Designing a minibinder against ribosomal protein uS4

An isoleucine on a β-strand presents its branched, nonpolar side chain among the largely polar and charged residues of this site on uS4, a protein of the bacterial small ribosomal subunit. The binder is a 90-residue minibinder that meets the site mainly with its second and third helices. All structures and binding effects described here are predicted by computation, not measured in a laboratory.

Target sequence: MLLQLLESRLDNVIYRMGFGSTRAEARQLVSHKAVTVNGQVVNIPSYQVKAGDVVAVREKAKKQVRIQEALGLAAQIGFPGWVSVDTAKMEGIFKNMPDRSELSGDINEQLVVEFYSK

Starting binder: SNRLYRIMRIMKRTYREVIREEEDEAYVAMVRNMLRNLKLFERRIRKGEEEGEGDDEDRPAAVARRRVGTMLMVMMEDPILRRRFLRLAQ

Predicted complex (target, then binder):
């Protein structure tokens, strides 16, 4: 629940989709109106993305080298299972996260909360 | 094109069938949101055709068509959606 709320923030979704190489860079992309949710520009980093939402880099912003470089690295590393990303189109869909307790890879909620509280 | 509208119609039928028949509340809510978004993109595509909009990459209808393509990609990745889509597409 708490992890899902944190991971569904638009700035974090942009980071997980590989459009920004750091969370700070992803947050800046959002606040500078570089991204859309379901075709609408959203510039609120704490906007709650819903499962099934289509998140994309605006056409005008796709030329930014920093986004291209971030996506190249993210494609090599791999994307989390709760996002599906078309790297050539610089867009993706946010999906439901697995329950934190039933899958491999323990997530320490306190560390995640402390990270996002910076 | 008539092919795109046929695909979107089958996608909508697929989403509606899942919403009606699947029991996982979170999964159903996600699919309901996908259906809503597909309808939004379909509307933009129809508007572009009614207004004689060109097919340039940056035009709203062209963008909406790419969004539908991404949604279809995700549908094919999901075993529940994929199976139902393929059956309905026969």
């Amino acid at each position: 629940m708490l992890l899902q709320l944190l991971e569904s923030r638009l700035d974090n979704v942009i980071y997980r989709m590989g459009f920004g190489s750091t969370r700070a860079e992803a947050r800046q992309l959002v606040s500078h109106k570089a991204v859309t949710v379901n075709g609408q520009v959203v510039n609120i980093p704490s906007y709650q993305v819903k499962a099934g939402d289509v998140v994309a880099v605006r056409e005008k912003a796709k030329k930014q080298v920093r986004i291209q470089e971030a996506l190249g690295l993210a494609a090599q590393i791999g994307f989390p299972g709760w996002v599906s990303v078309d790297t050539a189109k610089m867009e993706g869909i946010f999906k439901n996260m697995p329950d934190r307790s039933e899958l491999s890879g323990d997530i320490n909620e306190q560390l995640v909360v402390e990270f996002y509280s910076k | 094109s008539n092919r795109l509208y046929r695909i979107m119609r089958i996608m909508k039928r697929t989403y509606r069938e899942v919403i009606r028949e699947e029991e996982d509340e979170a999964y159903v809510a996600m699919v309901r949101n996908m259906l809503r978004n597909l309808k939004l993109f379909e509307r933009r595509i129809r508007k572009g055709e009614e207004e004689g909009e060109g097919d340039d990459e940056d035009r709203p209808a062209a963008v909406a068509r790419r969004r539908v393509g991404t949604m279809l990609m995700v549908m094919m990745e999901d075993p529940i959606l994929r199976r139902r889509f393929l059956r309905l597409a026969q």

Each mutant carries one replacement in the binder and is compared with the baseline, the best design up to that point.

1. Met71Gln changes a residue on the binder's third helix that rests against the target's Val54 and Ile93. The replacement is expected to reduce affinity greatly. The mutant has no reliable bound arrangement, so its contacts cannot be described. Glutamine is nearly as long as methionine, but its amide needs hydrogen-bond partners, which these hydrocarbon side chains cannot supply.

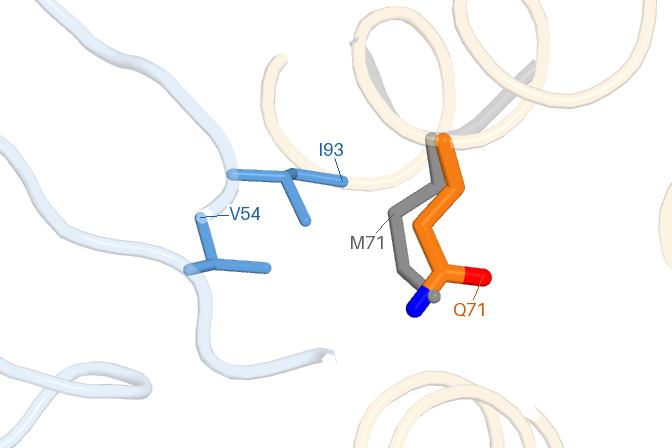
Met71Gln overlaid on the baseline pose near target Val54 and Ile93, with the old side chain gray, the new one orange and target residues blue. Each close-up shows one of several predicted models, with close polar atoms joined by dashes; a bond that most other predictions lack is treated as absent in the text.

2. Met73Lys alters a third-helix residue that only grazes the target's Ser84, Val85 and Asp86. Binding is predicted to weaken sharply, and the complex becomes uncertain. Such light contacts explain little, though a charge here may be poorly accommodated even with Asp86 nearby.

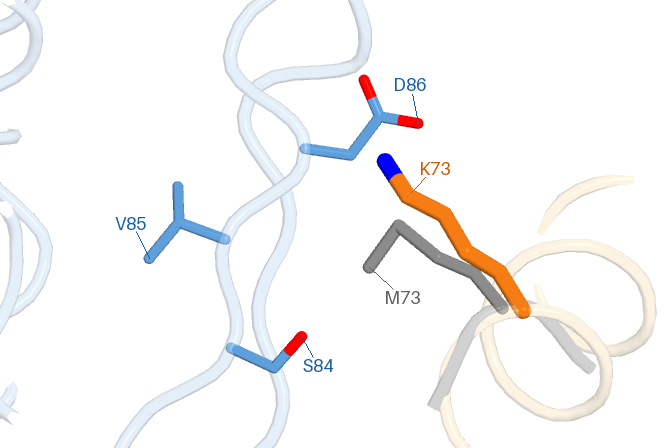
Met73Lys with target Ser84, Val85 and Asp86.

3. Val74Ala shortens another third-helix side chain that lies against the target's Ile93. A large reduction in affinity is expected, with no trustworthy placement of the binder. Alanine suits a helix well, so the likelier cost is the loss of the methyl groups that cover the isoleucine.

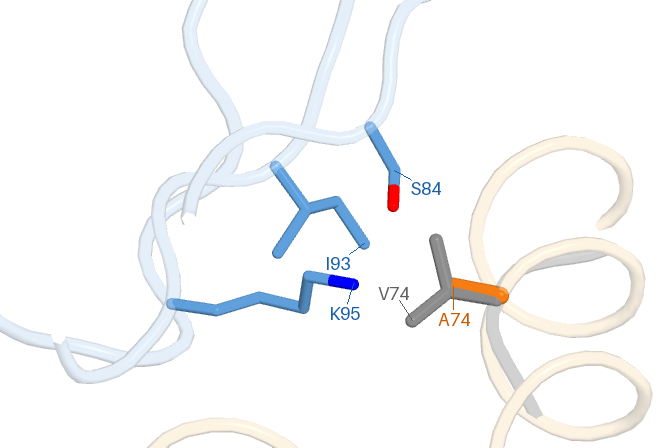
Val74Ala overlaid on the baseline pose near target Ser84, Ile93 and Lys95.

4. Thr70Val concerns a third-helix threonine that hydrogen-bonds to the target's Glu91 and fits against both Glu91 and Ile93. It is predicted to weaken binding severely and leaves the binding mode unresolved. Valine has nearly the same shape with a methyl in place of the hydroxyl, which suggests that the hydrogen bond matters.

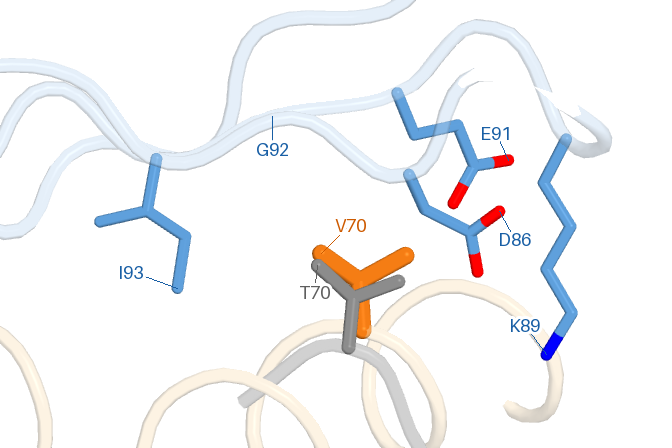
Thr70Val with target Asp86, Lys89, Glu91 and Ile93.

5. Met30Trp enlarges a second-helix residue nestled against the target's Ala51, Lys95 and Asn96. Expected affinity falls steeply, and no dependable complex emerges. Methionine can bend to follow a surface, whereas the broad, rigid indole probably cannot fit the same space.

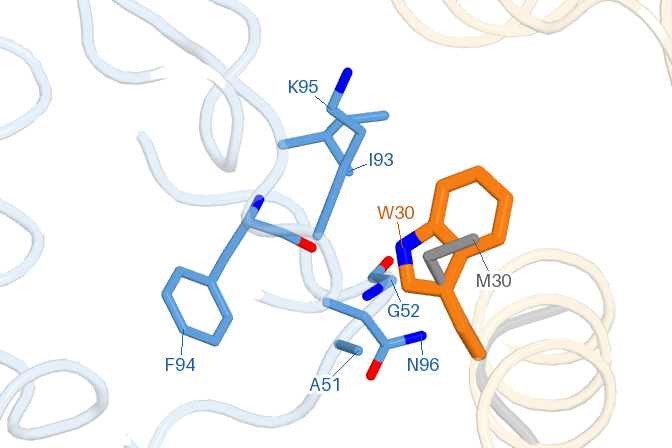
Met30Trp overlaid on the baseline pose near target Ala51, Lys95 and Asn96.

6. Thr70Asn returns to the threonine that touches the target's Ile93 and bonds to Glu91. This mutant is predicted to bind far more weakly, in no well-defined position. Asparagine can donate hydrogen bonds, but it has a different reach and no methyl group, so polarity alone appears insufficient.

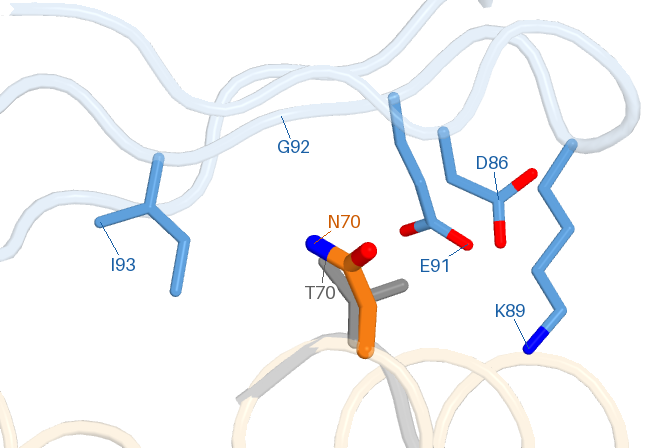
Thr70Asn overlaid on the baseline pose near target Glu91 and Ile93.

7. Phe41Ile removes a second-helix aromatic ring that lies on the target's Asn38 and Val54. The replacement is expected to reduce affinity substantially, and the docking becomes unreliable. Isoleucine is still hydrophobic, but its shorter, branched shape may fail to cover the surface that the flat ring spans.

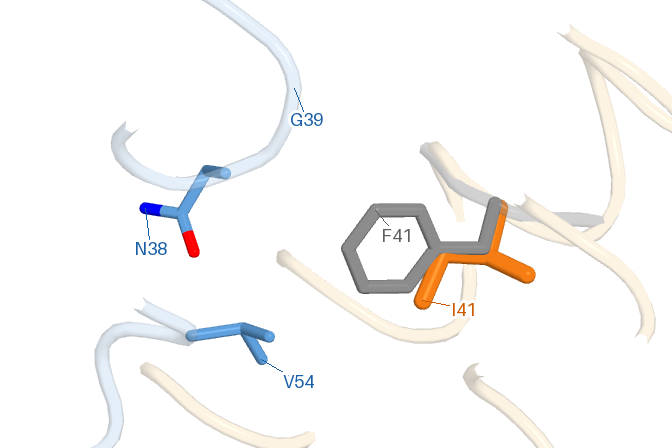
Phe41Ile overlaid on the baseline pose near target Asn38, Gly39 and Val54.

8. Thr70Ile puts a larger branched residue where threonine meets the target's Glu91 and Ile93. The prediction is for much weaker binding, without a credible bound structure. Like valine, isoleucine offers the glutamate no hydrogen bond, and extra nonpolar surface apparently does not compensate.

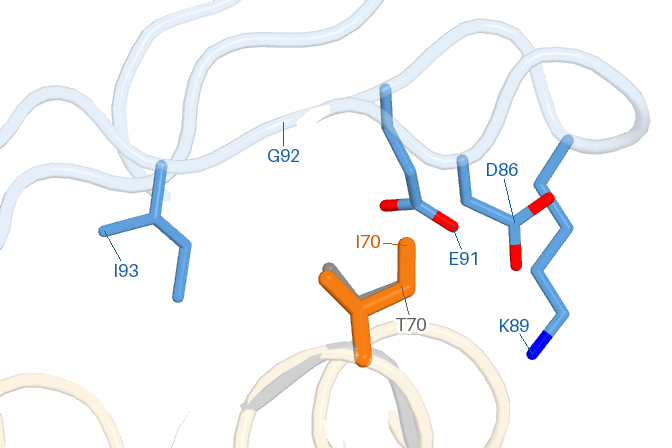
Thr70Ile overlaid on the baseline pose near target Glu91 and Ile93.

9. Met71Val swaps the methionine on the target's Val54 and Ile93 for a compact nonpolar residue. Affinity is expected to drop heavily, and the binder's placement is in doubt. Glutamine keeps the length and valine keeps the hydrophobicity, so the two results together suggest that this position needs both.

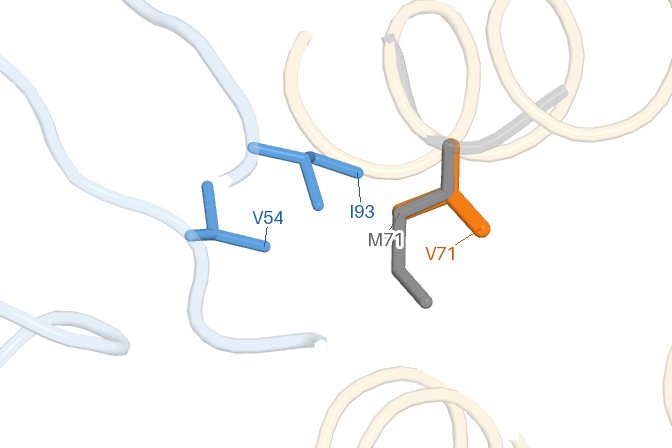
Met71Val overlaid on the baseline pose near target Val54 and Ile93.

10. Met34Gln changes a second-helix residue that sits over the target's Gly52. A pronounced weakening of binding is predicted, with no convincing model of the complex. Glycine lets a neighbor approach the backbone closely, and an amide in that tight space would probably lose water without gaining suitable partners.

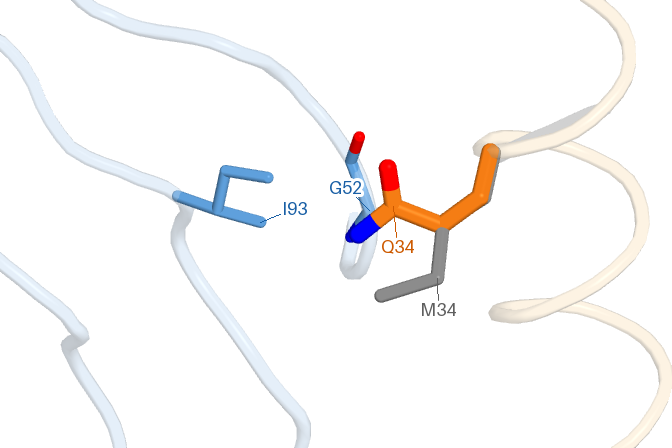
Met34Gln overlaid on the baseline pose near target Gly52 and Ile93.

11. Asn33Asp alters a second-helix residue that hydrogen-bonds to the target's Asp53 and to the backbone of Ala51. It is expected to reduce affinity drastically, and the bound geometry cannot be trusted. Aspartate keeps the shape but cannot donate hydrogen bonds, and its charge is likely to repel Asp53.

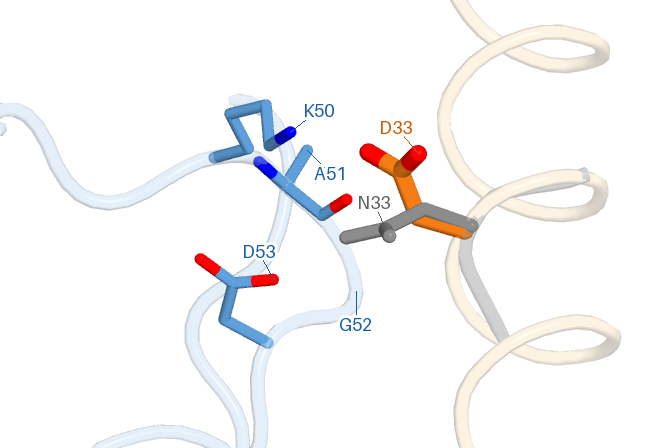
Asn33Asp overlaid on the baseline pose near target Ala51, Gly52 and Asp53.

12. Ala64Gly trims a third-helix residue that has no persistent contact with the target. The replacement is predicted to strengthen binding, and the mutant becomes the baseline. The glycine also stays clear of the target, but the binder's loop residue Asp58 now leans on the target's Glu59. Added flexibility may help the loop settle, although the contacts offer no direct explanation.

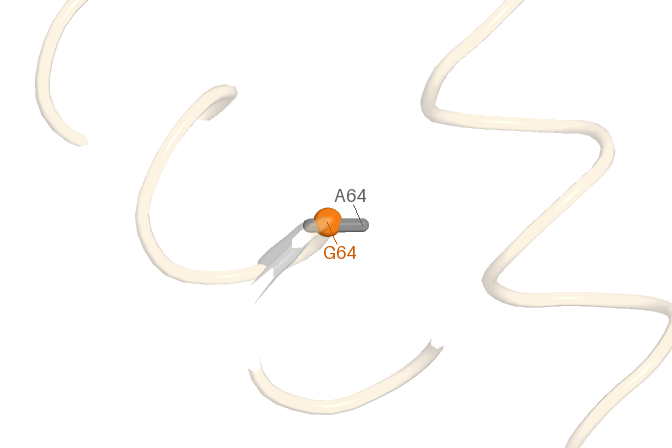
Ala64Gly, with no target residue near enough to be drawn.

13. Asp58Glu lengthens that loop residue, which touches the target's Glu59 and shares its negative charge. Enhanced affinity is expected, so this replacement joins Gly64 in the baseline. Glu58 still touches Glu59, and now also contacts the target's Lys60 and forms a salt bridge with it. The extra methylene probably carries the carboxylate away from a like charge and toward an opposite one.

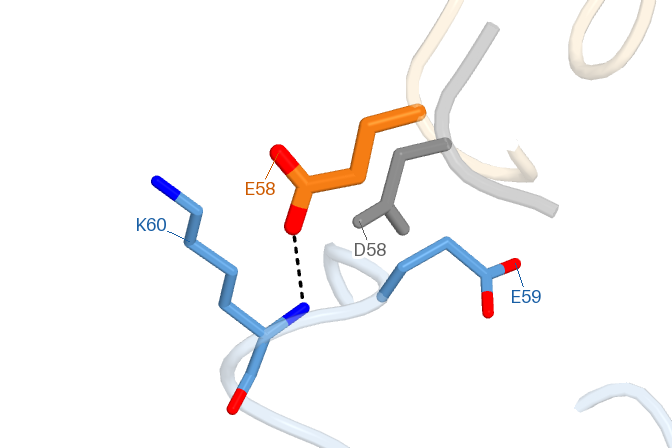
Asp58Glu with target Glu59 and Lys60.

14. Phe41Gly deletes the side chain that covers the target's Asn38 and Val54. Predicted binding is far weaker, and no reliable arrangement is found. Glycine leaves a gap and can destabilize a helix. Together with the isoleucine mutant, it points to a need for a large, flat side chain.

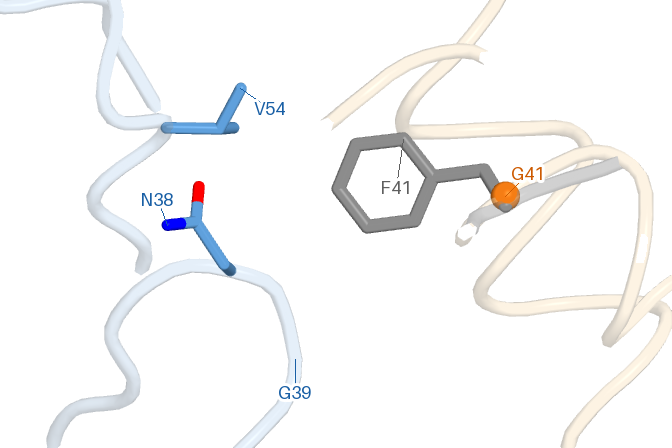
Phe41Gly overlaid on the baseline pose near target Asn38, Gly39 and Val54.

15. Thr70His introduces a ring in place of the threonine beside the target's Glu91 and Ile93. The mutant is expected to have greatly reduced affinity. The histidine hydrogen-bonds to the side chain and backbone of the target's Ser84 and touches Val85, Asp86, Gly92 and Ile93, but gives up Glu91. Elsewhere, the binder's Glu57 gains a salt bridge to the target's Lys89, while its Phe41 leaves Asn38 and its Arg66 loses a salt bridge to Glu59. The ring seems to shift the interface, showing that new contacts need not repay the ones they displace.

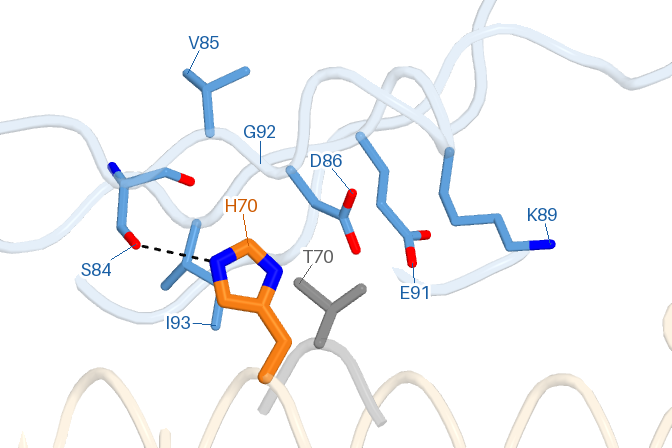
Thr70His with target Ser84, Val85, Asp86, Glu91 and Ile93.

16. Leu40Gln makes a second-helix residue polar where it just brushes the target's Asn38. The change is predicted to weaken binding considerably. Glutamine brushes Asn38 in the same way, while the binder's Thr70 no longer fits closely against the target's Glu91. The local contacts do not account for the loss, and leucine may help hold the binder's own helices in place.

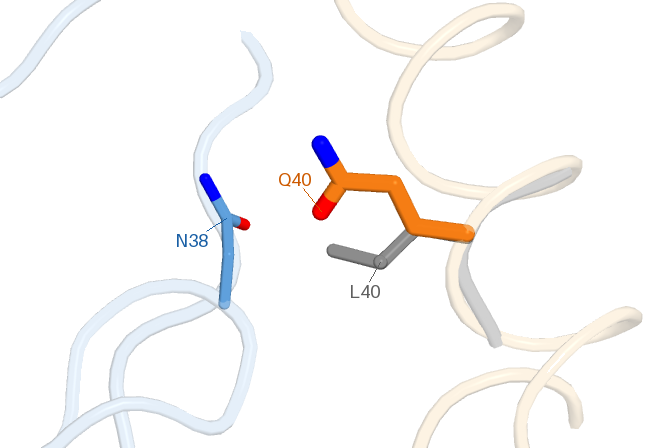
Leu40Gln with target Asn38.

17. Arg66Asn removes a third-helix arginine that forms a salt bridge with the target's Glu59 and lies near the positively charged Lys62. Expected affinity is much lower, and the complex is poorly defined. A short, neutral side chain should relieve repulsion from the lysine, but the lost reach and attraction to the glutamate may matter more.

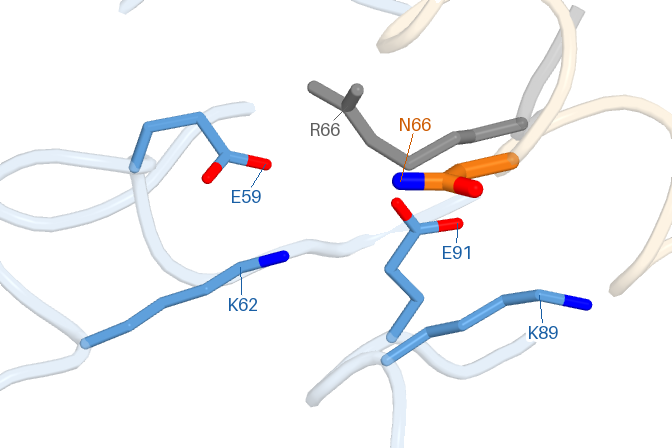
Arg66Asn with target Glu59, Lys62, Lys89 and Glu91.

18. Arg67Ser shortens the neighboring arginine, which rests on the target's Val54 and Glu91 and makes a salt bridge with the latter. This replacement is predicted to strengthen binding greatly and is carried into the baseline. Serine only skims those residues. The binder's Asn37 gains a hydrogen bond to the target's Asp53, and its Glu58 gains a salt bridge to the target's Arg58 and a hydrogen bond to the backbone of Glu59, while its Met73 moves off Ser84. Removing bulk may let the binder seat better, outweighing the lost ion pair.

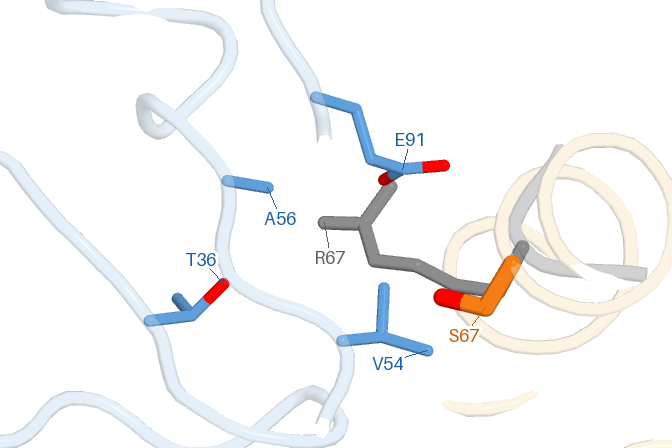
Arg67Ser with target Thr36, Val54, Ala56 and Glu91.

19. Tyr27Trp enlarges a second-helix ring in faint contact with the target's Asn96. A major reduction in affinity is expected. The tryptophan lies against the target's Arg100, normally a reasonable partner for an aromatic ring. That contact does not explain the result, though the larger ring may disturb nearby packing.

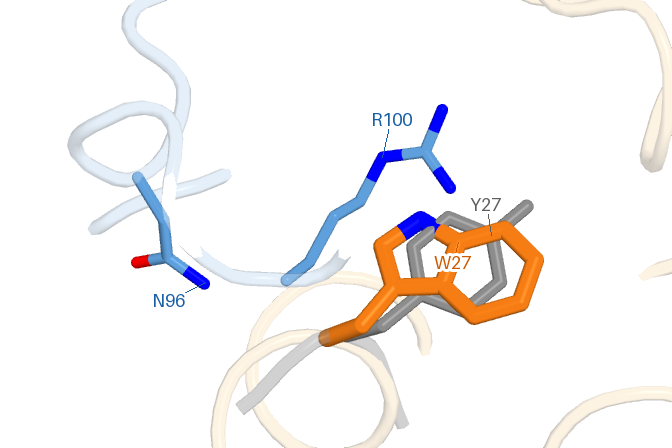
Tyr27Trp with target Asn96 and Arg100.

The best design overall is mutant 18, which combines Asp58Glu, Ala64Gly and Arg67Ser. It has a confidently modelled interface and is predicted to bind far more strongly than the starting binder.

Final binder: SNRLYRIMRIMKRTYREVIREEEDEAYVAMVRNMLRNLKLFERRIRKGEEEGEGDDEERPAAVGRRSVGTMLMVMMEDPILRRRFLRLAQ

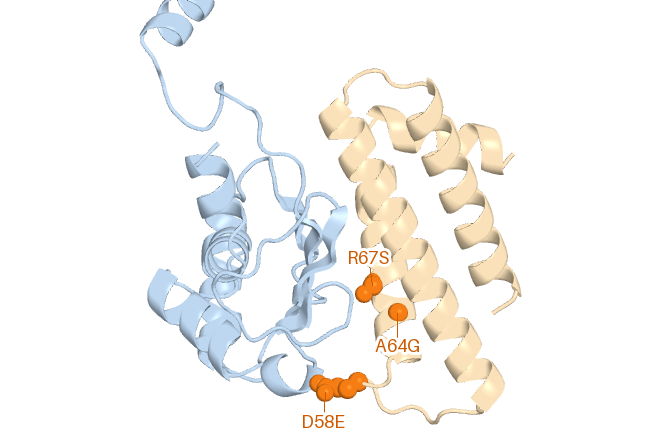
The final complex, with the target pale blue, the binder pale orange and the side chains that differ from the start as orange spheres.

The predictions favor a closely fitted nonpolar core over the target's Ile93, Val54 and Gly52. On the binder, that means long, flexible hydrophobic residues at Met30, Met34 and Met71, valine's bulk at position 74 and an aromatic ring at Phe41. At position 70, threonine outperforms every alternative tried, probably because it pairs a hydroxyl for the target's Glu91 with a compact fit against Ile93.

Around this core, the predictions favor a neutral hydrogen-bond donor at binder position 33, facing the target's Asp53, and a glutamate at 58 that can reach the target's basic Arg58 or Lys60. They also prefer glycine at binder position 64 and a small serine at 67. Arginine is favored over asparagine at 66, although its salt bridge is absent from the final model. The changes to avoid are shrinking the core side chains or making them polar, adding bulky rings at 27, 30 or 70, placing an acid beside the target's Asp53, and putting polar or charged residues at the lightly touching Leu40 and Met73.